# Side-chain replacements in a minibinder against translation initiation factor 1A

The target is translation initiation factor 1A.

Target sequence: MDEEENEEEFEDENEEDEKTVVTRAPLPKKGEVIGIIEQRFGGNKMLVNCLDGKQRNCRVPGRLKRKLWLRPKDVVIVELWELDKNKGDIILKYRQNQVEWLKRNNYIQIEESEF

Starting binder sequence: SINERIDRTIDEMFAVVIQQQHLIRHKRDSPSFIRDMERLLRELHRLFRKHIRLVLKRAGYFNPDDMETYRYVKNLIRKKEAVLERAKREAAAQ

Predicted starting complex, target first:
């Protein structure tokens, strides 16, 4: 998707609201890992490429289902299941400025995977 | 139930895809790579057909989410077949 709707290079609304810009991203806690959505499967299951080097079968917990709208390439935090570390729950979707913060601070390097 | 069977089939496909990635990442130069990838591809084809059958049995059609999954898995199979063919060409050249 490379069509830019070049509707004029408006300033992206920088109405001097710099104090509300989030420049820091939450980091994974013990038992959590950052991942990148590869694909949605039915049943709220997602194939997630986790930054610890594993692909995992992950789900959106019911309490978050209406709050998280996940798409391929979204960057997320995955909470690993206690009894099966090959599965996880997606508990947070990073906003784009948080993803950029993570990149700048060398917490992630995002490359497209072909498999 | 039909929904449980679909869920299990999805989990089985995940397991195969993860095994394929493990082979590619860690055992690409193994003498058994081609054989193992062929086996996993046959299993992925079987599971893909089973998934299609179960979705049709449940609803009689593919909804938009089902179509997205179908296209993704079909494309993934093509990509893994290309990896396998590349490995076969490299083995024949050496």
């Amino acid at each position: 998707m490379d069509e830019e709707e070049n509707e004029e290079e408006f300033e992206d609304e920088n109405e001097e609201d710099e104090k509300t810009v989030v420049t820091r991203a939450p980091l994974p806690k013990k038992g959590e890992v950052i991942g990148i959505i590869e694909q949605r499967f039915g049943g709220n299951k997602m194939l997630v490429n986790c930054l610890d080097g594993k692909q995992r079968n992950c789900r959106v917990p019911g309490r978050l289902k209406r709050k998280l709208w996940l798409r391929p390439k979204d960057v997320v935090i995955v909470e690993l299941w206690e009894l099966d570390k090959n599965k996880g729950d997606i508990i947070l979707k990073y906003r784009q400025n948080q993803v950029e913060w993570l990149k700048r601070n060398n917490y992630i390097q995002i490359e497209e995977s072909e498999f | 139930s039909i929904n449980e069977r679909i869920d299990r089939t999805i989990d089985e496909m995940f397991a195969v895809v993860i095994q394929q990635q493990h082979l590619i990442r860690h055992k690409r130069d193994s003498p058994s790579f081609i054989r193992d990838m062929e086996r996993l591809l046959r299993e992925l084809h079987r599971l893909f057909r089973k998934h299609i059958r179960l979705v049709l049995k449940r609803a009689g059609y593919f909804n938009p989410d089902d179509m997205e999954t179908y296209r993704y898995v079909k494309n993934l199979i093509r990509k893994k077949e290309a990896v396998l063919e590349r490995a076969k060409r490299e083995a024949a050249a050496q």

All structures and binding effects here are model predictions, and experiments might show something different.

1. Replacing binder glutamine 21 with asparagine increases predicted affinity over the starting design. The glutamine, in helix 1, rests against target Gln55, and the asparagine keeps that contact while adding a hydrogen bond to it. A side chain shorter by one carbon may place the amide better for this pairing. Although binder Thr69 loses its contact with target Phe41, the variant becomes the current lead.

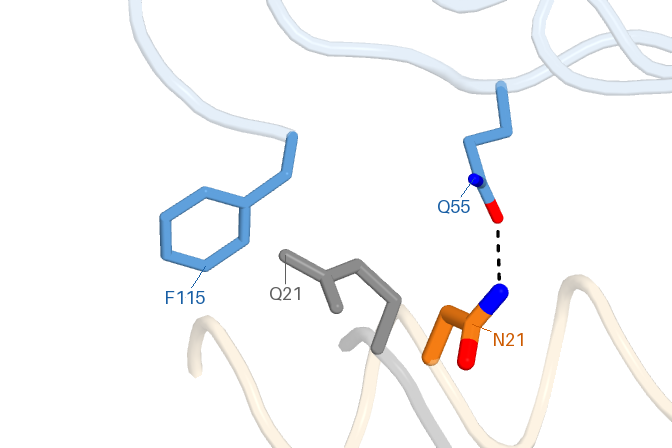
Glutamine 21 to asparagine, with the old side chain in gray, the new one in orange, and target Gln55 and Phe115 in blue. The close-ups each come from a single predicted structure, whose polar contacts are dashed; the text goes by what most predictions agree on, which may be fewer bonds.

2. Changing tyrosine 72 to alanine produces a large increase in predicted affinity. From helix 3, the tyrosine lies against target Gln39 and Phe41, whereas the alanine only grazes these residues and Arg40. Binder Thr69 meanwhile gains a hydrogen bond to the backbone of target Phe41. Removing the bulky ring plausibly lets the helix settle better against this target strand, outweighing the lost contact. The replacement is carried forward.

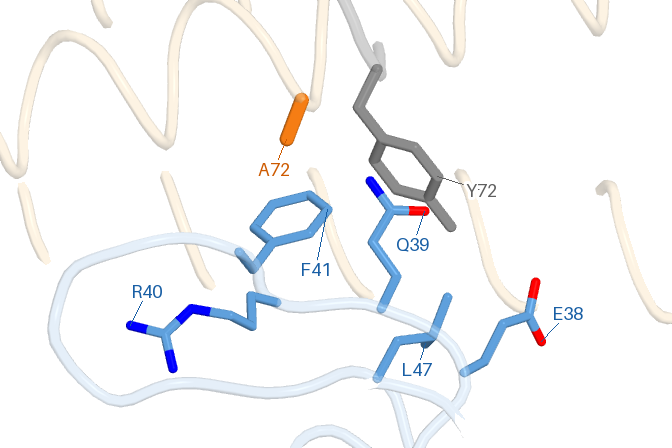
Tyrosine 72 to alanine, with target Glu38, Gln39, Arg40, Phe41 and Leu47.

3. This round combines valine 17 to tyrosine with valine 73 to tyrosine, and predicted affinity decreases. In helix 1, Val17 scarcely reaches target Leu47, while Tyr17 contacts Leu47 and hydrogen-bonds to target Glu38. In helix 3, Val73 sits against target Phe41, but Tyr73 only brushes it. The bond from binder Thr69 shifts from the backbone of target Phe41 to that of Gly42. Two large rings may disturb the fit, though their effects cannot be separated, and neither is kept.

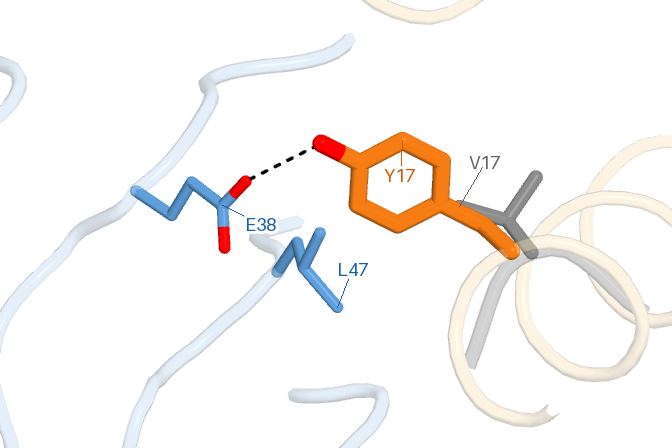
Valine 17 to tyrosine, with target Glu38 and Leu47.

4. With threonine 69 changed to serine, predicted affinity is essentially unchanged. Either residue at this helix 3 position forms a hydrogen bond to the backbone of target Phe41. Both carry a hydroxyl, and the result suggests that the extra methyl group of threonine adds little. The current lead retains Thr69.

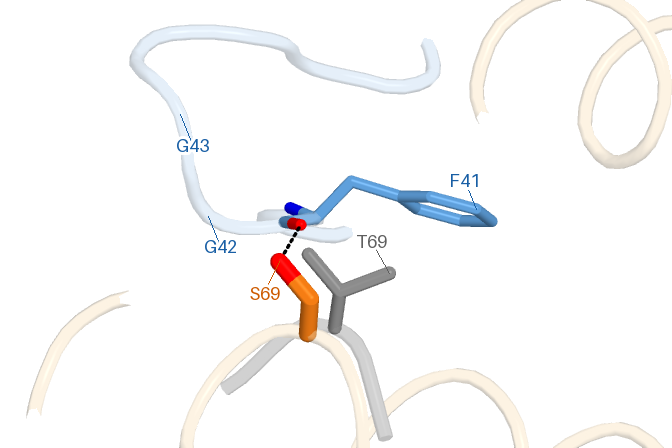
Threonine 69 to serine, with target Phe41, Gly42 and Gly43.

5. Two helix 1 replacements, isoleucine 18 to phenylalanine and asparagine 21 to glycine, leave predicted affinity about level. Phe18 keeps the contacts of isoleucine with target Leu47, Gln55 and Arg56 and extends to Asn57, while Gly21 gives up the hydrogen bond to Gln55. Elsewhere, binder Asn75 gains a hydrogen bond to target Gln39, but binder Asp7 and Asp11 lose their salt bridges to target Lys45, and Asp11 its bond to Asn57. Gains and losses may cancel. The pair is not adopted.

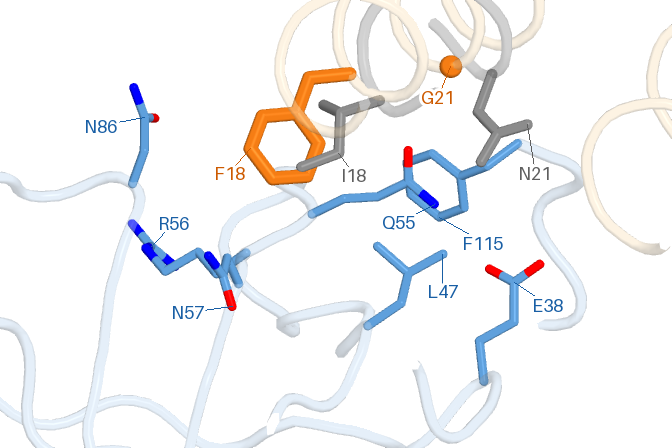
Isoleucine 18 to phenylalanine and asparagine 21 to glycine, with target residues including Leu47, Gln55, Arg56 and Asn57.

6. When isoleucine 10 to tyrosine is paired with phenylalanine 14 to serine, predicted affinity decreases sharply. In helix 1, Phe14 spans target Phe41, Lys45, Met46, Leu47 and Asn57. Ser14 reaches only Phe41 and Asn57, hydrogen-bonding to the latter. Tyr10 preserves the contact of Ile10 with target Phe41 and adds Lys45, while binder Thr69 loses its bond to the target backbone. A small polar residue probably covers this largely nonpolar patch poorly, but the tyrosine may share responsibility. The current lead stands.

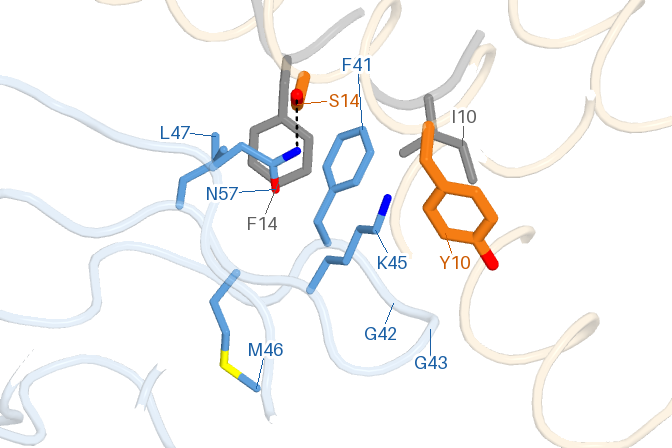
Isoleucine 10 to tyrosine and phenylalanine 14 to serine, with target residues including Phe41, Lys45, Met46, Leu47 and Asn57.

7. Replacing arginine 25 with alanine decreases predicted affinity. Neither residue at this helix 1 position holds a persistent contact with the target, and the one change elsewhere is a new hydrogen bond from binder Asp65 to the backbone of target Gly43. The contacts do not explain the decrease. Arg25 stays.

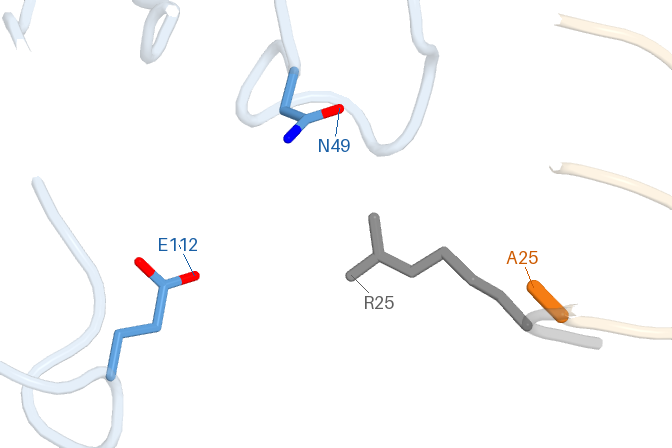
Arginine 25 to alanine, with target Asn49 and Glu112.

8. Glutamate 68 to proline brings a large decrease in predicted affinity. The glutamate forms a salt bridge with target Arg40 and lies against Arg40 and Gly42. The proline variant cannot be placed reliably on the target, so its contacts are unknown. Proline lacks the backbone amide hydrogen used in helical hydrogen bonding, making distortion of helix 3 a reasonable explanation. The current lead keeps Glu68.

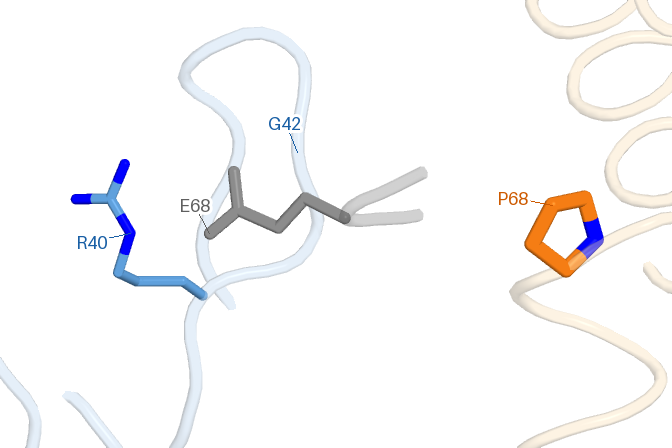
Glutamate 68 to proline, with the variant overlaid on the earlier design's pose beside target Arg40 and Gly42.

9. When isoleucine 10 to threonine is paired with phenylalanine 14 to isoleucine, predicted affinity increases. Thr10 gives up the contact with target Phe41 and only skims Lys45. Ile14 still meets target Phe41, Lys45 and Asn57, but no longer Met46 or Leu47. Binder Asp7 gains a backbone hydrogen bond to target Lys45, binder Glu68 reaches target Phe41, and the bond from binder Thr69 moves to the backbone of target Gly42. Smaller side chains may seat the helices better while keeping position 14 nonpolar, although neither replacement can be credited alone. Both enter the current lead.

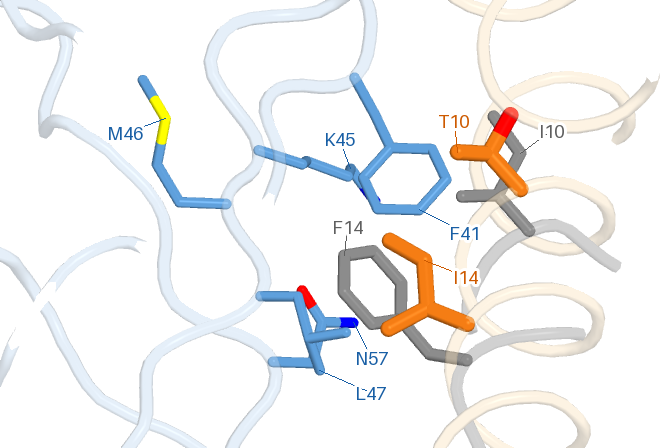
Isoleucine 10 to threonine and phenylalanine 14 to isoleucine, with target Phe41, Lys45, Met46, Leu47 and Asn57.

10. Aspartate 7 to serine, together with arginine 25 to methionine, makes no appreciable difference to predicted affinity. In helix 1, Ser7 keeps the backbone hydrogen bond to target Lys45 and exchanges the salt bridge for a further hydrogen bond, so a neutral polar group may be an adequate partner. Met25, like the arginine, has no lasting hold on the target. Binder Ala72 gains contact with target Gln39. Neither replacement is retained.

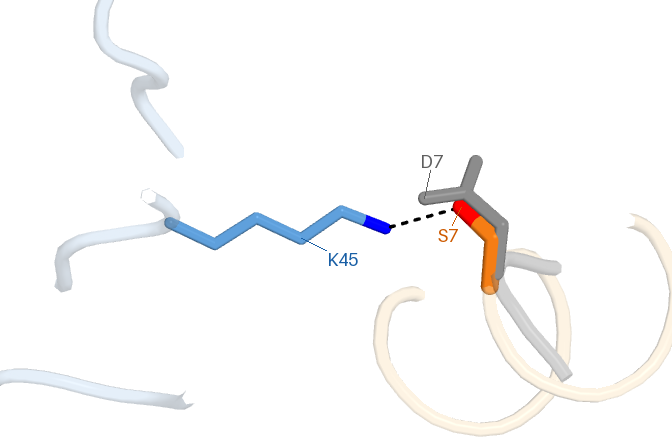
Aspartate 7 to serine, with target Lys45.

11. This round changes aspartate 11 to serine, and predicted affinity decreases. From helix 1, Asp11 forms salt bridges with target Lys45 and Lys87 and a hydrogen bond with Asn57. Serine preserves only the hydrogen bond, and binder Asp7 also loses its backbone bond to Lys45. The negative charge appears to matter between these lysines, and new contacts from binder Thr10 and Ala72 do not compensate. Asp11 remains in the current lead.

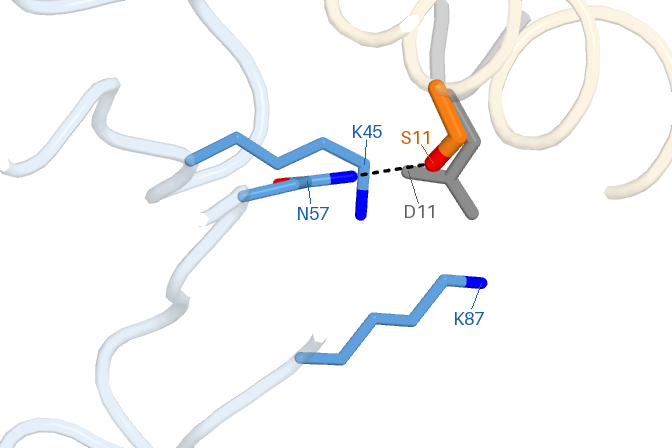
Aspartate 11 to serine, with target Lys45, Asn57 and Lys87.

12. Combining aspartate 7 to alanine with isoleucine 18 to glutamine greatly decreases predicted affinity. Ala7 retains the backbone bond to target Lys45 but cannot form the salt bridge. Gln18 still touches target Leu47 and hydrogen-bonds to the backbone of Gln55, yet loses the close fit of isoleucine against Gln55 and Arg56. Binder Asp11 also loses its salt bridge to target Lys87. Weaker charge pairing and poorer nonpolar coverage could both contribute, despite some added contacts elsewhere. The pair is set aside.

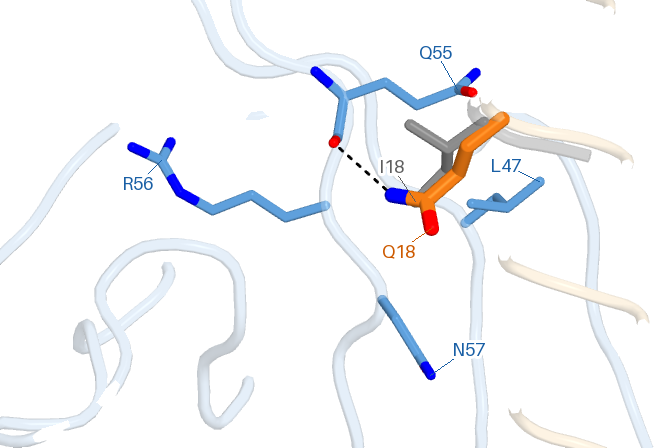
Isoleucine 18 to glutamine, with target Leu47, Gln55, Arg56 and Asn57.

13. After a change of alanine 59 to serine, predicted affinity holds steady. The position lies in helix 2, and neither side chain engages the target consistently, so the added hydroxyl presumably has no partner there. The current lead keeps Ala59.

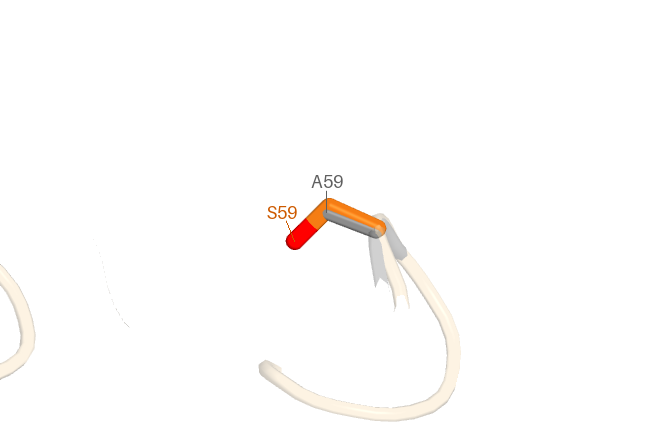
Alanine 59 to serine, with no target residue near enough to be drawn.

14. Glutamate 68 to aspartate leaves predicted affinity about the same. The shorter acid maintains the salt bridge with target Arg40 but no longer lies against Phe41 and Gly42. Binder Asp65 gains a hydrogen bond to the backbone of target Gly43, and binder Ala72 meets target Gln39, which may offset the loss. The replacement is not carried forward.

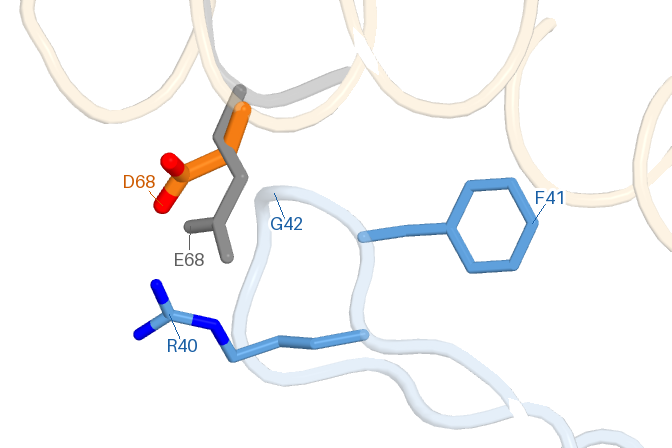
Glutamate 68 to aspartate, with target Arg40, Phe41 and Gly42.

15. Changing asparagine 21 to threonine has little effect on predicted affinity. Threonine both touches target Gln55 and hydrogen-bonds to it, as asparagine does, suggesting that either short polar residue suits the site. Among other shifts, binder Arg25 bonds to the backbone of target Gly53, while binder Val73 loses contact with target Phe41. Asn21 is retained.

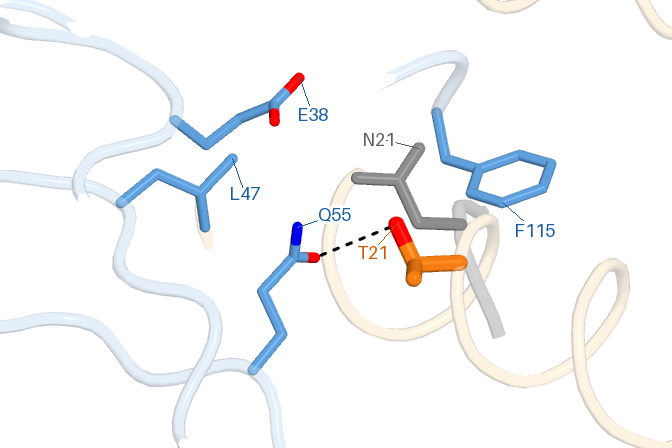
Asparagine 21 to threonine, with target Glu38, Leu47, Gln55 and Phe115.

16. With glutamate 68 changed to isoleucine, predicted affinity is comparable to that of the current lead. The salt bridge disappears, but isoleucine fits against target Arg40, Phe41 and Gly42, and binder Asp65 and Ala72 gain the same contacts as in round 14. Together these seem able to stand in for the charge pair. The current lead is unaltered.

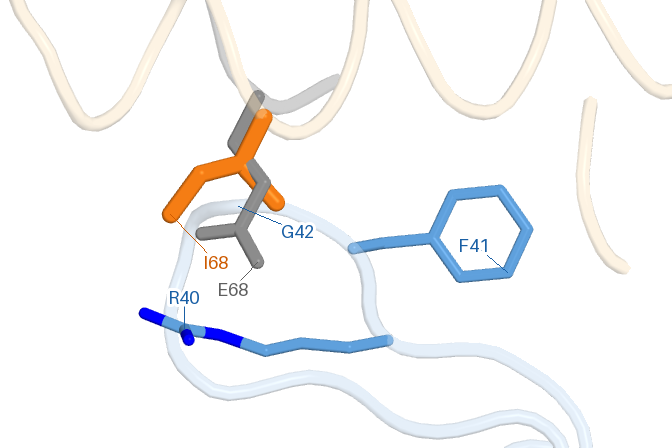
Glutamate 68 to isoleucine, with target Arg40, Phe41 and Gly42.

17. Glutamate 68 to valine gives no clear change in predicted affinity. Valine contacts target Arg40, Phe41 and Gly42 without a salt bridge, again with the added contacts from binder Asp65 and Ala72. Tolerance of aspartate, isoleucine and valine supports the inference that proline acts through the backbone rather than through loss of charge. Glu68 stays.

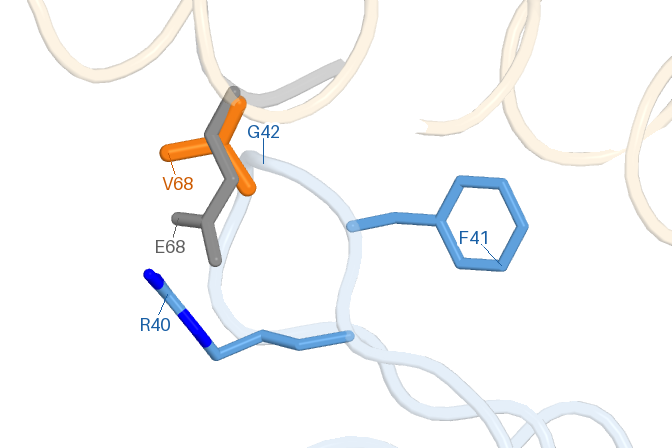
Glutamate 68 to valine, with target Arg40, Phe41 and Gly42.

The best design overall is the lead from round 9, with a large increase in predicted affinity over the start and a confidently modelled interface. It carries isoleucine 10 to threonine, phenylalanine 14 to isoleucine, glutamine 21 to asparagine and tyrosine 72 to alanine.

Final binder sequence: SINERIDRTTDEMIAVVIQQNHLIRHKRDSPSFIRDMERLLRELHRLFRKHIRLVLKRAGYFNPDDMETYRAVKNLIRKKEAVLERAKREAAAQ

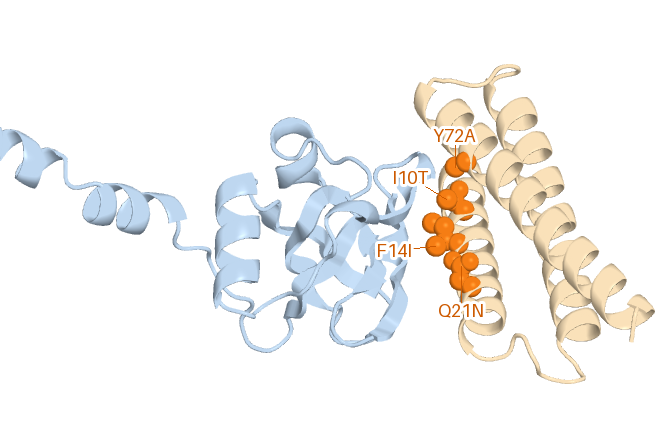
The final complex, with the target in pale blue, the binder in pale orange, and side chains that differ from the start as orange spheres.

The predictions favor a binder that lays helices 1 and 3 across the target's strands, covering Phe41 and Leu47 and pairing with the polar residues around them. On helix 1, they favor an acid at position 11 for target Lys45 and Lys87, and aspartate or possibly a small hydrogen-bonding residue at position 7 for Lys45. Binder positions 14 and 18 appear to suit nonpolar side chains, with isoleucine at both and threonine at position 10 in the best design, although that evidence comes from paired replacements. At position 21, a short polar residue such as asparagine or threonine matches target Gln55.

On helix 3, the predictions strongly favor alanine over tyrosine at position 72, where it joins binder Val73 and Leu76 around target Phe41. Position 69 suits a small hydroxyl-bearing residue that can bond to the target backbone, and position 68 accepts either an acid or a branched nonpolar residue beside target Arg40.

The predictions disfavor proline at binder position 68, loss of the charge at 11 and, for no evident structural reason, alanine at 25. They also disfavor tyrosines at both 17 and 73, tyrosine at 10 with serine at 14, and alanine at 7 with glutamine at 18. Around target Phe41, compact side chains generally fare better in predicted affinity than large aromatic rings, provided the nonpolar surface stays covered.